# Tuning an antibody against a DUF1508 protein, step by step

The target, a DUF1508 domain-containing protein from Alphaproteobacteria: MKRETANRLCPRLGGMLEVIIERWTNPDGSTDYMWSVWQSGNRIQMSGTYPTSDAAEADAFEFCTETLNGTPDRVSRL

The starting antibody Fv: VH: EVQLQESGTELVKPGASVKISCKASGYTFTTNATHWVKQRPEQGLEWIGYINTNNGNTKYNEKFKVKATLTADQSSSTAYMQLNSLTSEDSAVYFCKRRVYQGGLQEYWGQGTTLTVSS VL: DIELTQSPSSLSASLGGKVTITCKASQDVGYYFGWYQHKPGKGPRLLIHYRGDLLPGIPSRFRGSGSGRDYSFSISNLEGGDIATYYCLQKRGGYTFGGGTKLEIK

Modelled complex:
Amino acid sequence: MKRETANRLCPRLGGMLEVIIERWTNPDGSTDYMWSVWQSGNRIQMSGTYPTSDAAEADAFEFCTETLNGTPDRVSRL
Amino acid sequence: EVQLQESGTELVKPGASVKISCKASGYTFTTNATHWVKQRPEQGLEWIGYINTNNGNTKYNEKFKVKATLTADQSSSTAYMQLNSLTSEDSAVYFCKRRVYQGGLQEYWGQGTTLTVSS
Amino acid sequence: DIELTQSPSSLSASLGGKVTITCKASQDVGYYFGWYQHKPGKGPRLLIHYRGDLLPGIPSRFRGSGSGRDYSFSISNLEGGDIATYYCLQKRGGYTFGGGTKLEIK
Repeated sequence: MKRETANRLCPRLGGMLEVIIERWTNPDGSTDYMWSVWQSGNRIQMSGTYPTSDAAEADAFEFCTETLNGTPDRVSRL
Repeated sequence: EVQLQESGTELVKPGASVKISCKASGYTFTTNATHWVKQRPEQGLEWIGYINTNNGNTKYNEKFKVKATLTADQSSSTAYMQLNSLTSEDSAVYFCKRRVYQGGLQEYWGQGTTLTVSS
Repeated sequence: DIELTQSPSSLSASLGGKVTITCKASQDVGYYFGWYQHKPGKGPRLLIHYRGDLLPGIPSRFRGSGSGRDYSFSISNLEGGDIATYYCLQKRGGYTFGGGTKLEIK
């Protein structure tokens, strides 16, 4: 499993929405990406798999917009 | 199995209001936005808006901002759309749609509610 | 508002054949793009999201591609069950459907 990190700091304290995108390498060599959304240290939601980190990120943003009425303050790739 | 059940077909007079329901069953409450879509044969599909059934947050297509009011009841897992001041242009099939995360992304649609507005 | 121009408005094709539908957005929509199938009497069914990602249970003979403003959708090895109207969708700025493509198979 490989982690990548990208940080984008925002001024919204206490209610920070964070997206973590994780890359998973399967035994057959293929890769999957997953997102999780966190607020105030608590995981709000975890996704299934995506073939690219960009698709995972797009889905995470859509979840935040529709469910949390907000946009991510930080995106980290692990 | 996840299902979205919409209220039945409606025949109403111009100027009236109608309230269409969309009840969800068969899934965990991991995502709760319910979208509404209008279908007319010659105009295809139009997005109306969504409501998050957990917190009541809404977003509307500007075209429908006055026409439609979206509400929800979390305890019954039901979303509602009220259409006001009905005219013949409101005659259409109305669908509800939800995204659900149960082992992966899934999208479910109701069966459609046919609204006929006639004098 | 982001507009989608979908072409053609109707298609007729043979069983086992291949069809291609195109959709042009008025602005760059990136990965916020998908394709729906709609059969009479049923709700629309999402086939492809995020440009080219197949939903679970959708066979690989359905394919989406494109970038920026120009997107295409194809169905290979056409079957009778593919008779439907197909819509493109953007979700980068609001939600906009294309005008639809009615597919007949003869």

The site centers on a target helix running from D54 to L68, rich in acidic residues. Beside it lie strand residues W35 and I44 to M46, and a loop from S47 to P51. Numbering is sequential along each chain, with no antibody scheme applied.

All structures and binding effects here are computed and would need experiments to confirm them. Each step mutates the baseline, the best design so far, and is compared with it.

## The rim and face of the site

Q: Light-chain D53, in CDR-L2, rests against target P51. Does D53V make the antibody a weaker binder?

A: No, it is predicted to make a much stronger one, and becomes the baseline. Valine keeps the P51 contact. A small hydrophobic side chain probably suits the proline ring better, and it removes a negative charge near an acidic surface.

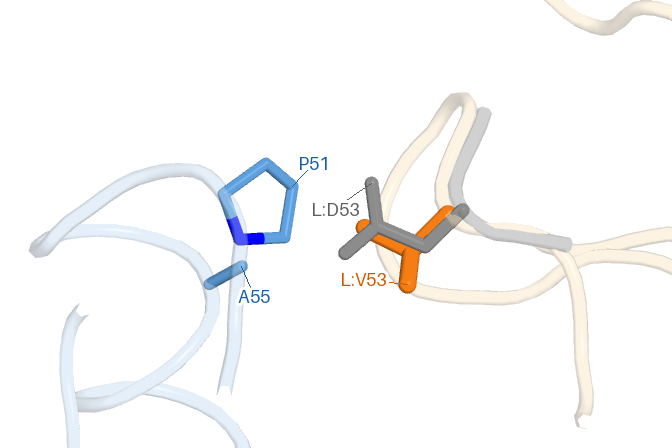
Light-chain D53V beside target P51 and A55, with the old side chain gray, the new one orange and target residues blue. Each close-up shows one of several predicted models, with close polar atoms joined by dashes; a bond that most other predictions lack is treated as absent in the text.

Q: Heavy-chain L105 grazes target Y50 and D59, while light-chain Y32 lies against target A58. Does heavy-chain L105Y + light-chain Y32K improve binding?

A: No, predicted binding is on a par, so the baseline stays. Y105 only brushes the target, and K32 finds no steady partner. Heavy-chain Y101 trades its hydrogen bond to target D59 for bonds to Q45 and E62, so gains and losses may cancel.

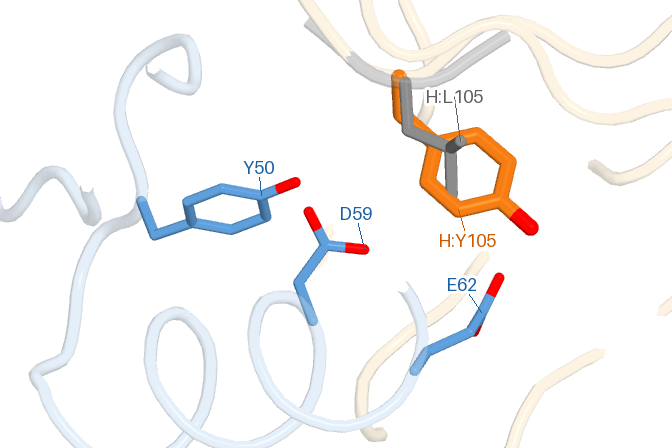
Heavy-chain L105Y near target Y50, D59 and E62.

Q: Light-chain R51 has no lasting contact with the target. Does R51V lose or gain affinity?

A: It loses predicted affinity and is dropped. Valine makes no steady contact either, so contacts don't explain this. Arginine may support CDR-L2 or attract the acidic site from a distance.

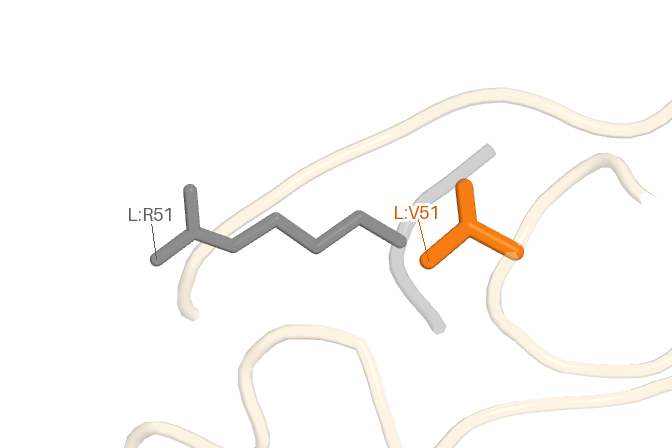
Light-chain R51V, with no target residue close enough to draw.

Q: Heavy-chain H35 hydrogen-bonds to target E66, and light-chain V53 touches target P51. Would heavy-chain H35F + light-chain V53P improve our hit?

A: No, the prediction is a large setback, with no reliable binding arrangement. Phenylalanine cannot hydrogen-bond to E66, and proline may distort CDR-L2. Either or both could be responsible, and neither is kept.

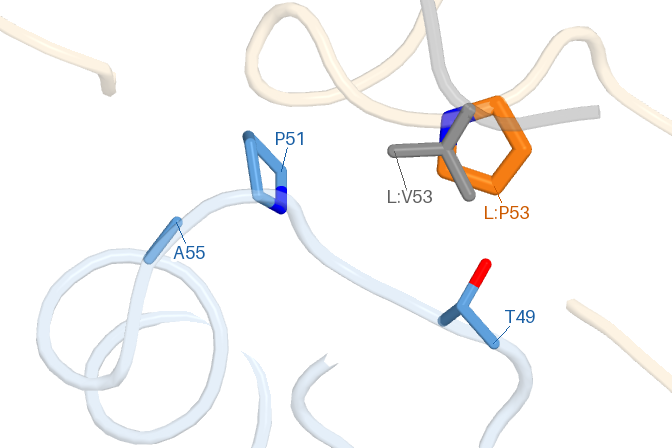
Light-chain V53P near target T49, P51 and A55.

## CDR-H3 and the light-chain tyrosines

Q: Heavy-chain Y101 nestles against target W35, D59 and F63 and hydrogen-bonds to D59. Light-chain Y32 covers target A58. Does heavy-chain Y101R + light-chain Y32R help or hurt?

A: It hurts predicted binding, and both tyrosines stay. R101 forms salt bridges with target D59, E62 and E66 and still touches F63, while R32 meets A58 and F61. However, the W35 contact disappears, as do heavy-chain R99's bridge to E66 and hydrogen bonds elsewhere. The added charge may partly just compete for the same acids.

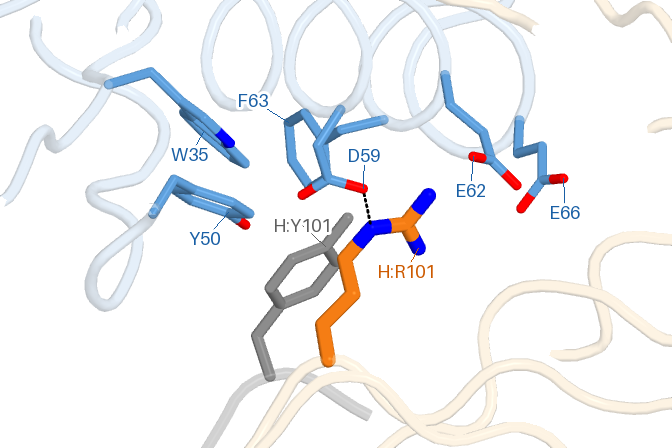
Heavy-chain Y101R among target W35, D59, E62, F63 and E66.

Q: Heavy-chain R99 forms salt bridges with target D59, E62 and E66. Would R99Q compromise the antibody's hold?

A: Yes, the hold is predicted to weaken greatly, and the model no longer places the antibody with any certainty. Glutamine is shorter and neutral, so it probably cannot replace arginine's reach across the acidic cluster. R99 stays.

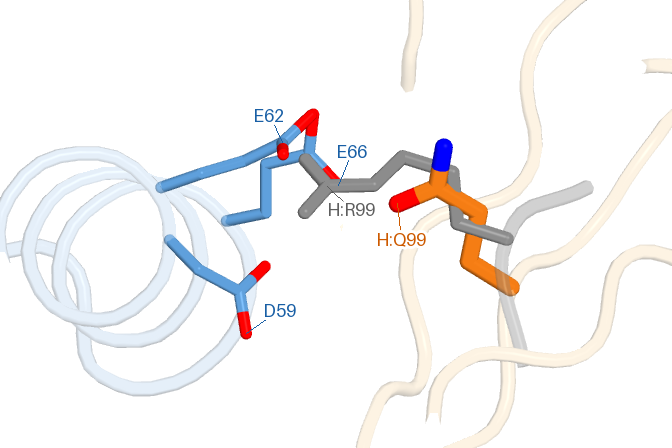
Heavy-chain R99Q facing target D59, E62 and E66.

Q: Back to light-chain Y32 and its contact with target A58. Does Y32R alone make a weaker binder?

A: Yes, much weaker by prediction, with no dependable bound structure. A flexible, charged chain may cover alanine poorly. The loss exceeds that of the double arginine variant, so that earlier result cannot simply be blamed on heavy-chain Y101R. The mutation is discarded.

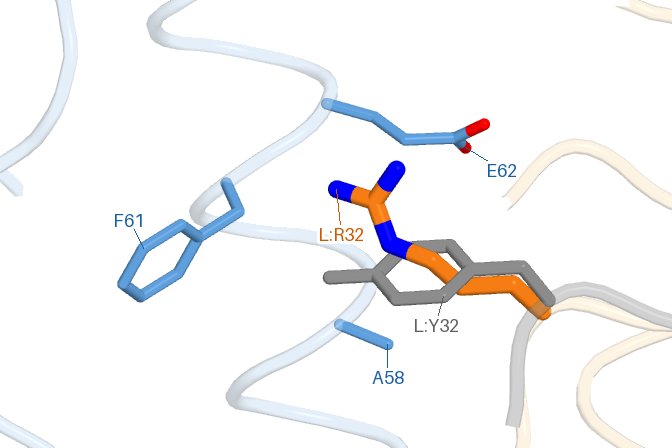
Light-chain Y32R, laid onto the earlier design's pose, near target A58, F61 and E62.

Q: At the same spot over target A58, does light-chain Y32Q improve on the baseline?

A: No, predicted binding declines. Glutamine only skims target A58 and E62. The broad ring seems the best cover tried here and is retained, although the lysine variant's tie suggests its loss can be tolerated or offset.

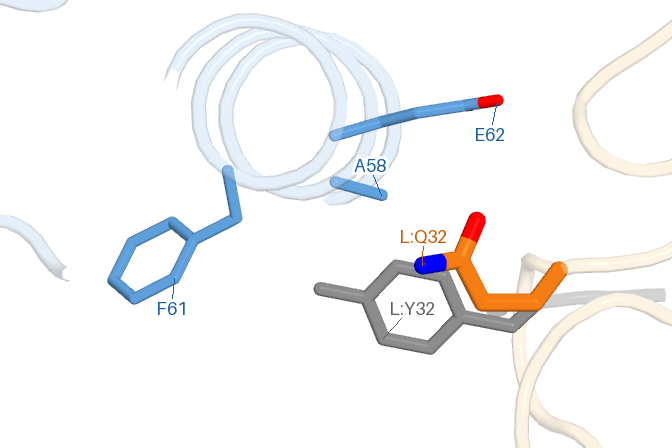
Light-chain Y32Q near target A58, F61 and E62.

Q: Heavy-chain N57 touches target N69. Light-chain Y50 contacts target Y50, A55, A58 and D59, and hydrogen-bonds to D59 and E62. Does heavy-chain N57R + light-chain Y50V lose or gain affinity?

A: It loses affinity in the model and is set aside. R57 still meets N69, but V50 gives up A58 and the hydrogen bonds. Losing tyrosine's combination of ring and hydroxyl is a plausible cause, though the pair is not separated.

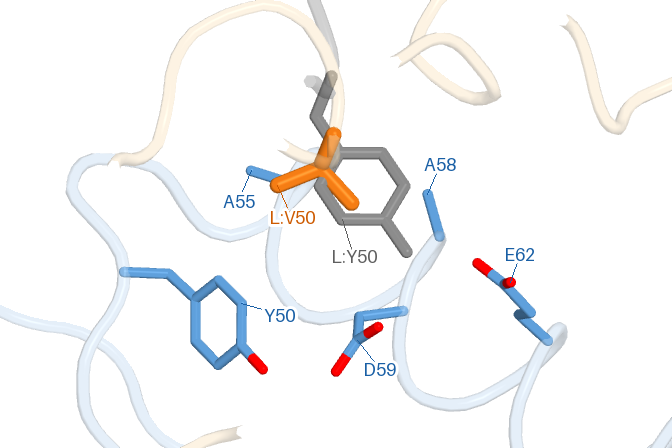
Light-chain Y50V against target Y50, A55, A58, D59 and E62.

## Along the target helix

Q: Heavy-chain N55 just reaches target T67, and light-chain Y31 leans on target D54. Would heavy-chain N55D + light-chain Y31I improve our hit?

A: Yes, this is a predicted improvement and the new baseline. I31 touches both D54 and A58, while D55 brushes target N69. Heavy-chain R99 loses its bridge to E66. Isoleucine may fit the start of the helix more snugly, but neither mutation can claim the gain alone.

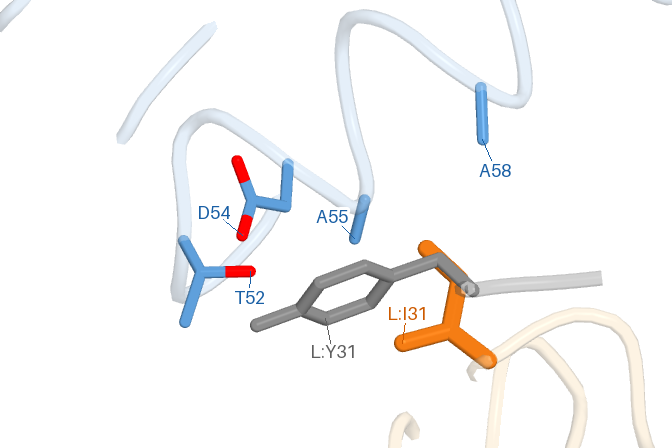
Light-chain Y31I near target T52, D54, A55 and A58.

Q: In CDR-L3, light-chain K91 forms a salt bridge with target E62, and light-chain Y95 hydrogen-bonds to E62 and E66. Does K91H + Y95K help or hurt?

A: Neither, according to the prediction, so the baseline stands. H91 hydrogen-bonds to E62 and K95 bridges to E66. The positive charge effectively moves along the helix, and both glutamates keep a partner, which may explain the tie.

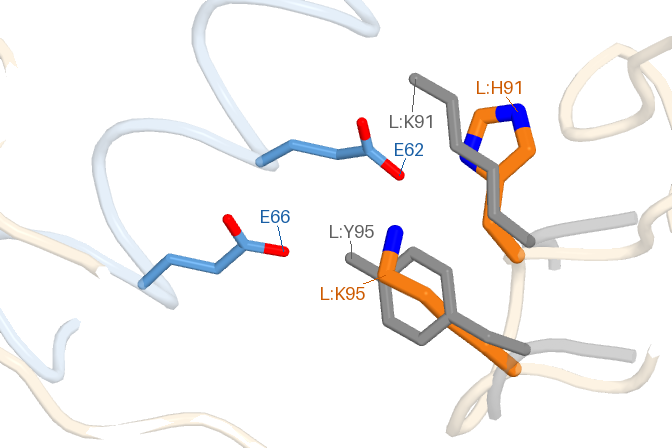
Light-chain K91H + Y95K facing target E62 and E66.

Q: Light-chain I31 touches target D54 and A58, and light-chain V53 touches target P51. Would I31L + V53F compromise the hold?

A: Yes, the computed hold is weaker, and the pair is dropped. L31 keeps only D54, F53 still contacts only P51, and light-chain Y50 slips off target A55. Shape seems to matter here beyond hydrophobicity, with compact, beta-branched residues perhaps fitting best.

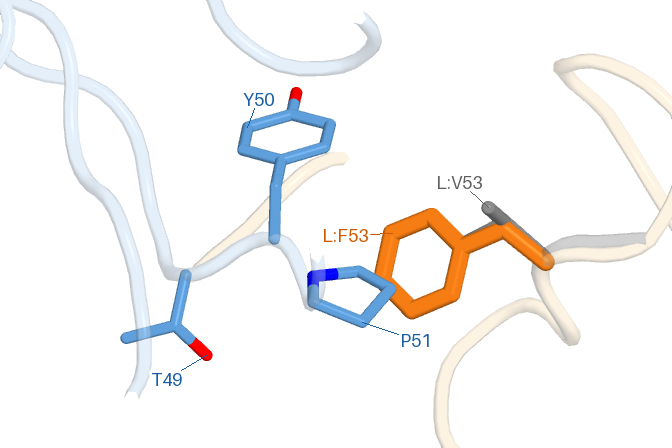
Light-chain V53F near target T49, Y50 and P51, with the old binder laid onto the new pose.

## The heavy-chain loops

Q: Heavy-chain N32, in CDR-H1, grazes target T67, while heavy-chain V100, in CDR-H3, has no steady contact. Does N32P + V100D make a weaker binder?

A: No, a stronger one is predicted, and both mutations carry forward. Neither residue gains a contact, but the antibody shifts on the target. Heavy-chain T30 now meets target F63. Heavy-chain Y101 forms a backbone hydrogen bond with target G48 and moves its other hydrogen bond from D59 to E62. The benefit is probably indirect, through loop shape.

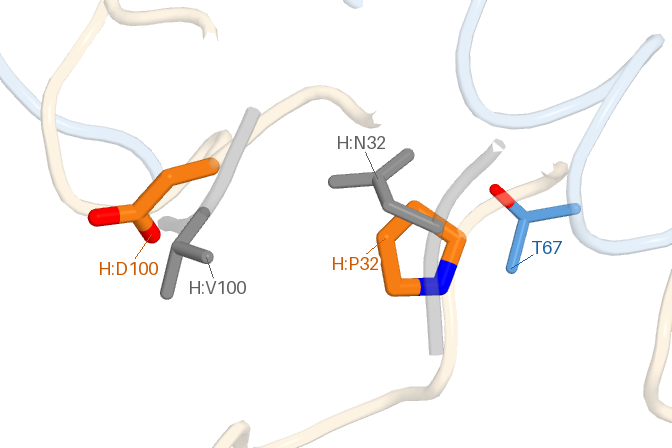
Heavy-chain N32P + V100D, shown with target T67.

Q: Heavy-chain R99 bridges target D59 and E62. Heavy-chain Y101 lies against target W35, E62 and F63 and hydrogen-bonds to G48 and E62. Does R99K + Y101G improve binding?

A: No, predicted binding falls sharply, and the baseline stays. K99 keeps the salt bridges, but G101 merely brushes target Q45 and the antibody shifts again. The missing aromatic ring is the likelier culprit, though lysine may contribute.

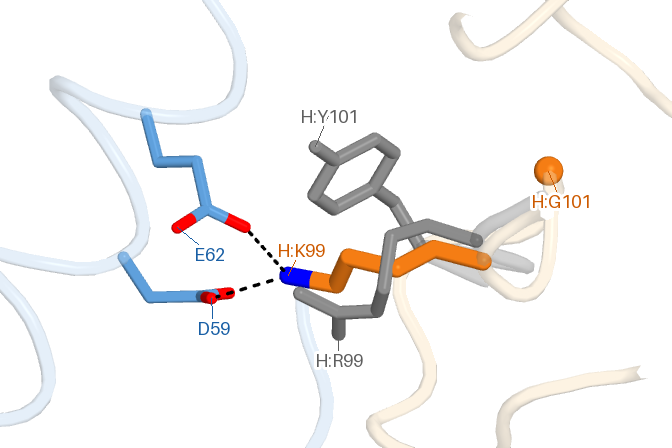
Heavy-chain R99K + Y101G near target D59 and E62, with the old binder laid onto the new pose.

Q: Heavy-chain Q102 makes a backbone hydrogen bond with target G48, and light-chain L55 has no stable target contact. Does heavy-chain Q102S + light-chain L55A lose or gain affinity?

A: It gains predicted affinity and becomes the baseline. S102 keeps the backbone bond, and A55 remains out of contact. Heavy-chain Y101 picks up target Q45 and D59, although light-chain K91 loses a bridge to D59. Smaller side chains may let CDR-H3 settle closer, with the credit undivided between them.

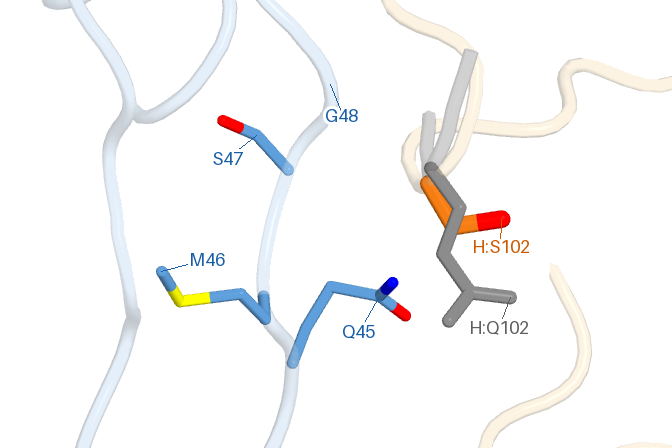
Heavy-chain Q102S beside target Q45, M46, S47 and G48.

Q: Heavy-chain R99 pairs with target D59 and E62, and heavy-chain S102 bonds to the backbone of target G48. Would R99H + S102P improve our hit?

A: No, it is a major predicted setback and is not kept. P102 retains the G48 bond and takes over the Q45 contact from heavy-chain Y101. H99 offers only a hydrogen bond to D59. The lost salt bridges probably matter, as with R99Q, but proline may also strain the loop.

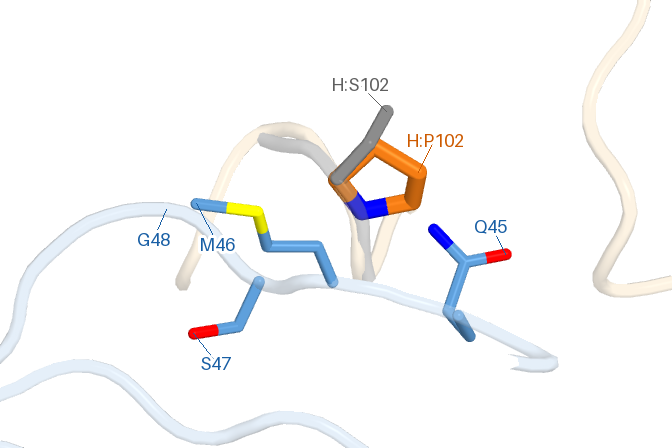
Heavy-chain S102P beside target Q45, M46, S47 and G48.

Q: Heavy-chain Y50 rests against target E66, and heavy-chain G104 lightly touches target G48, T49, Y50 and D59. Does Y50F + G104F help or hurt?

A: It hurts badly in the prediction, and is dropped. F50 keeps E66, and F104 presses against target T49 and Y50. Yet heavy-chain Y101 loses its backbone bond to G48, and heavy-chain T30 leaves F63. Bulk in place of glycine may push CDR-H3 out of position, though the missing hydroxyl could matter too.

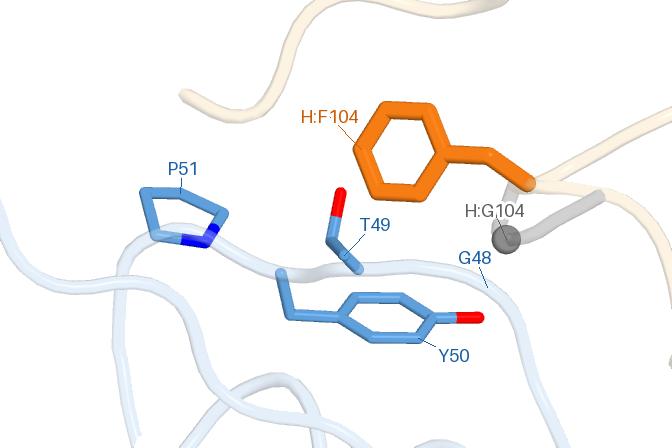
Heavy-chain G104F near target G48, T49, Y50 and P51.

## The whole interface

The best design carries heavy-chain N32P + N55D + V100D + Q102S and light-chain Y31I + D53V + L55A. It is predicted to bind far better than the start, with a confidently modelled interface.

Its sequences: VH: EVQLQESGTELVKPGASVKISCKASGYTFTTPATHWVKQRPEQGLEWIGYINTNDGNTKYNEKFKVKATLTADQSSSTAYMQLNSLTSEDSAVYFCKRRDYSGGLQEYWGQGTTLTVSS VL: DIELTQSPSSLSASLGGKVTITCKASQDVGIYFGWYQHKPGKGPRLLIHYRGVLAPGIPSRFRGSGSGRDYSFSISNLEGGDIATYYCLQKRGGYTFGGGTKLEIK

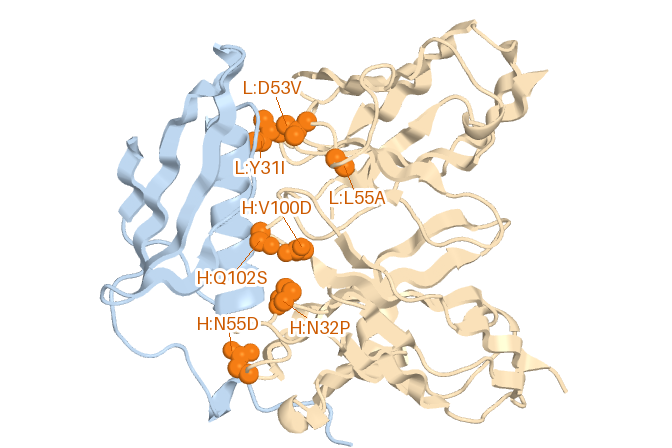
The final complex, with the target pale blue, the binder pale orange and side chains that differ from the start as orange spheres.

The predictions favor positive charges and hydrogen-bond donors facing target D59, E62 and E66. Heavy-chain R99 is central, since every variant replacing it fares far worse. Heavy-chain H35 and light-chain K91 and Y95 complete this network, with some room for exchange in the light-chain pair.

They also favor tyrosine at heavy-chain 101, against target W35 and F63, and at light-chain 32 and 50, over the helix around target A58. At the rim, compact hydrophobic residues do best: light-chain V53 on target P51 and I31 by target D54. In CDR-H3, the favored design has serine at 102 and glycine at 104, with backbone hydrogen bonds to target G48.

The models argue against aspartate beside target P51, trading the contact tyrosines for arginine or small residues, removing light-chain R51, and crowding the target's G48 loop. Because many mutations come in pairs, these preferences are firmest where one is tried alone: light-chain 32, 51 and 53, and heavy-chain 99.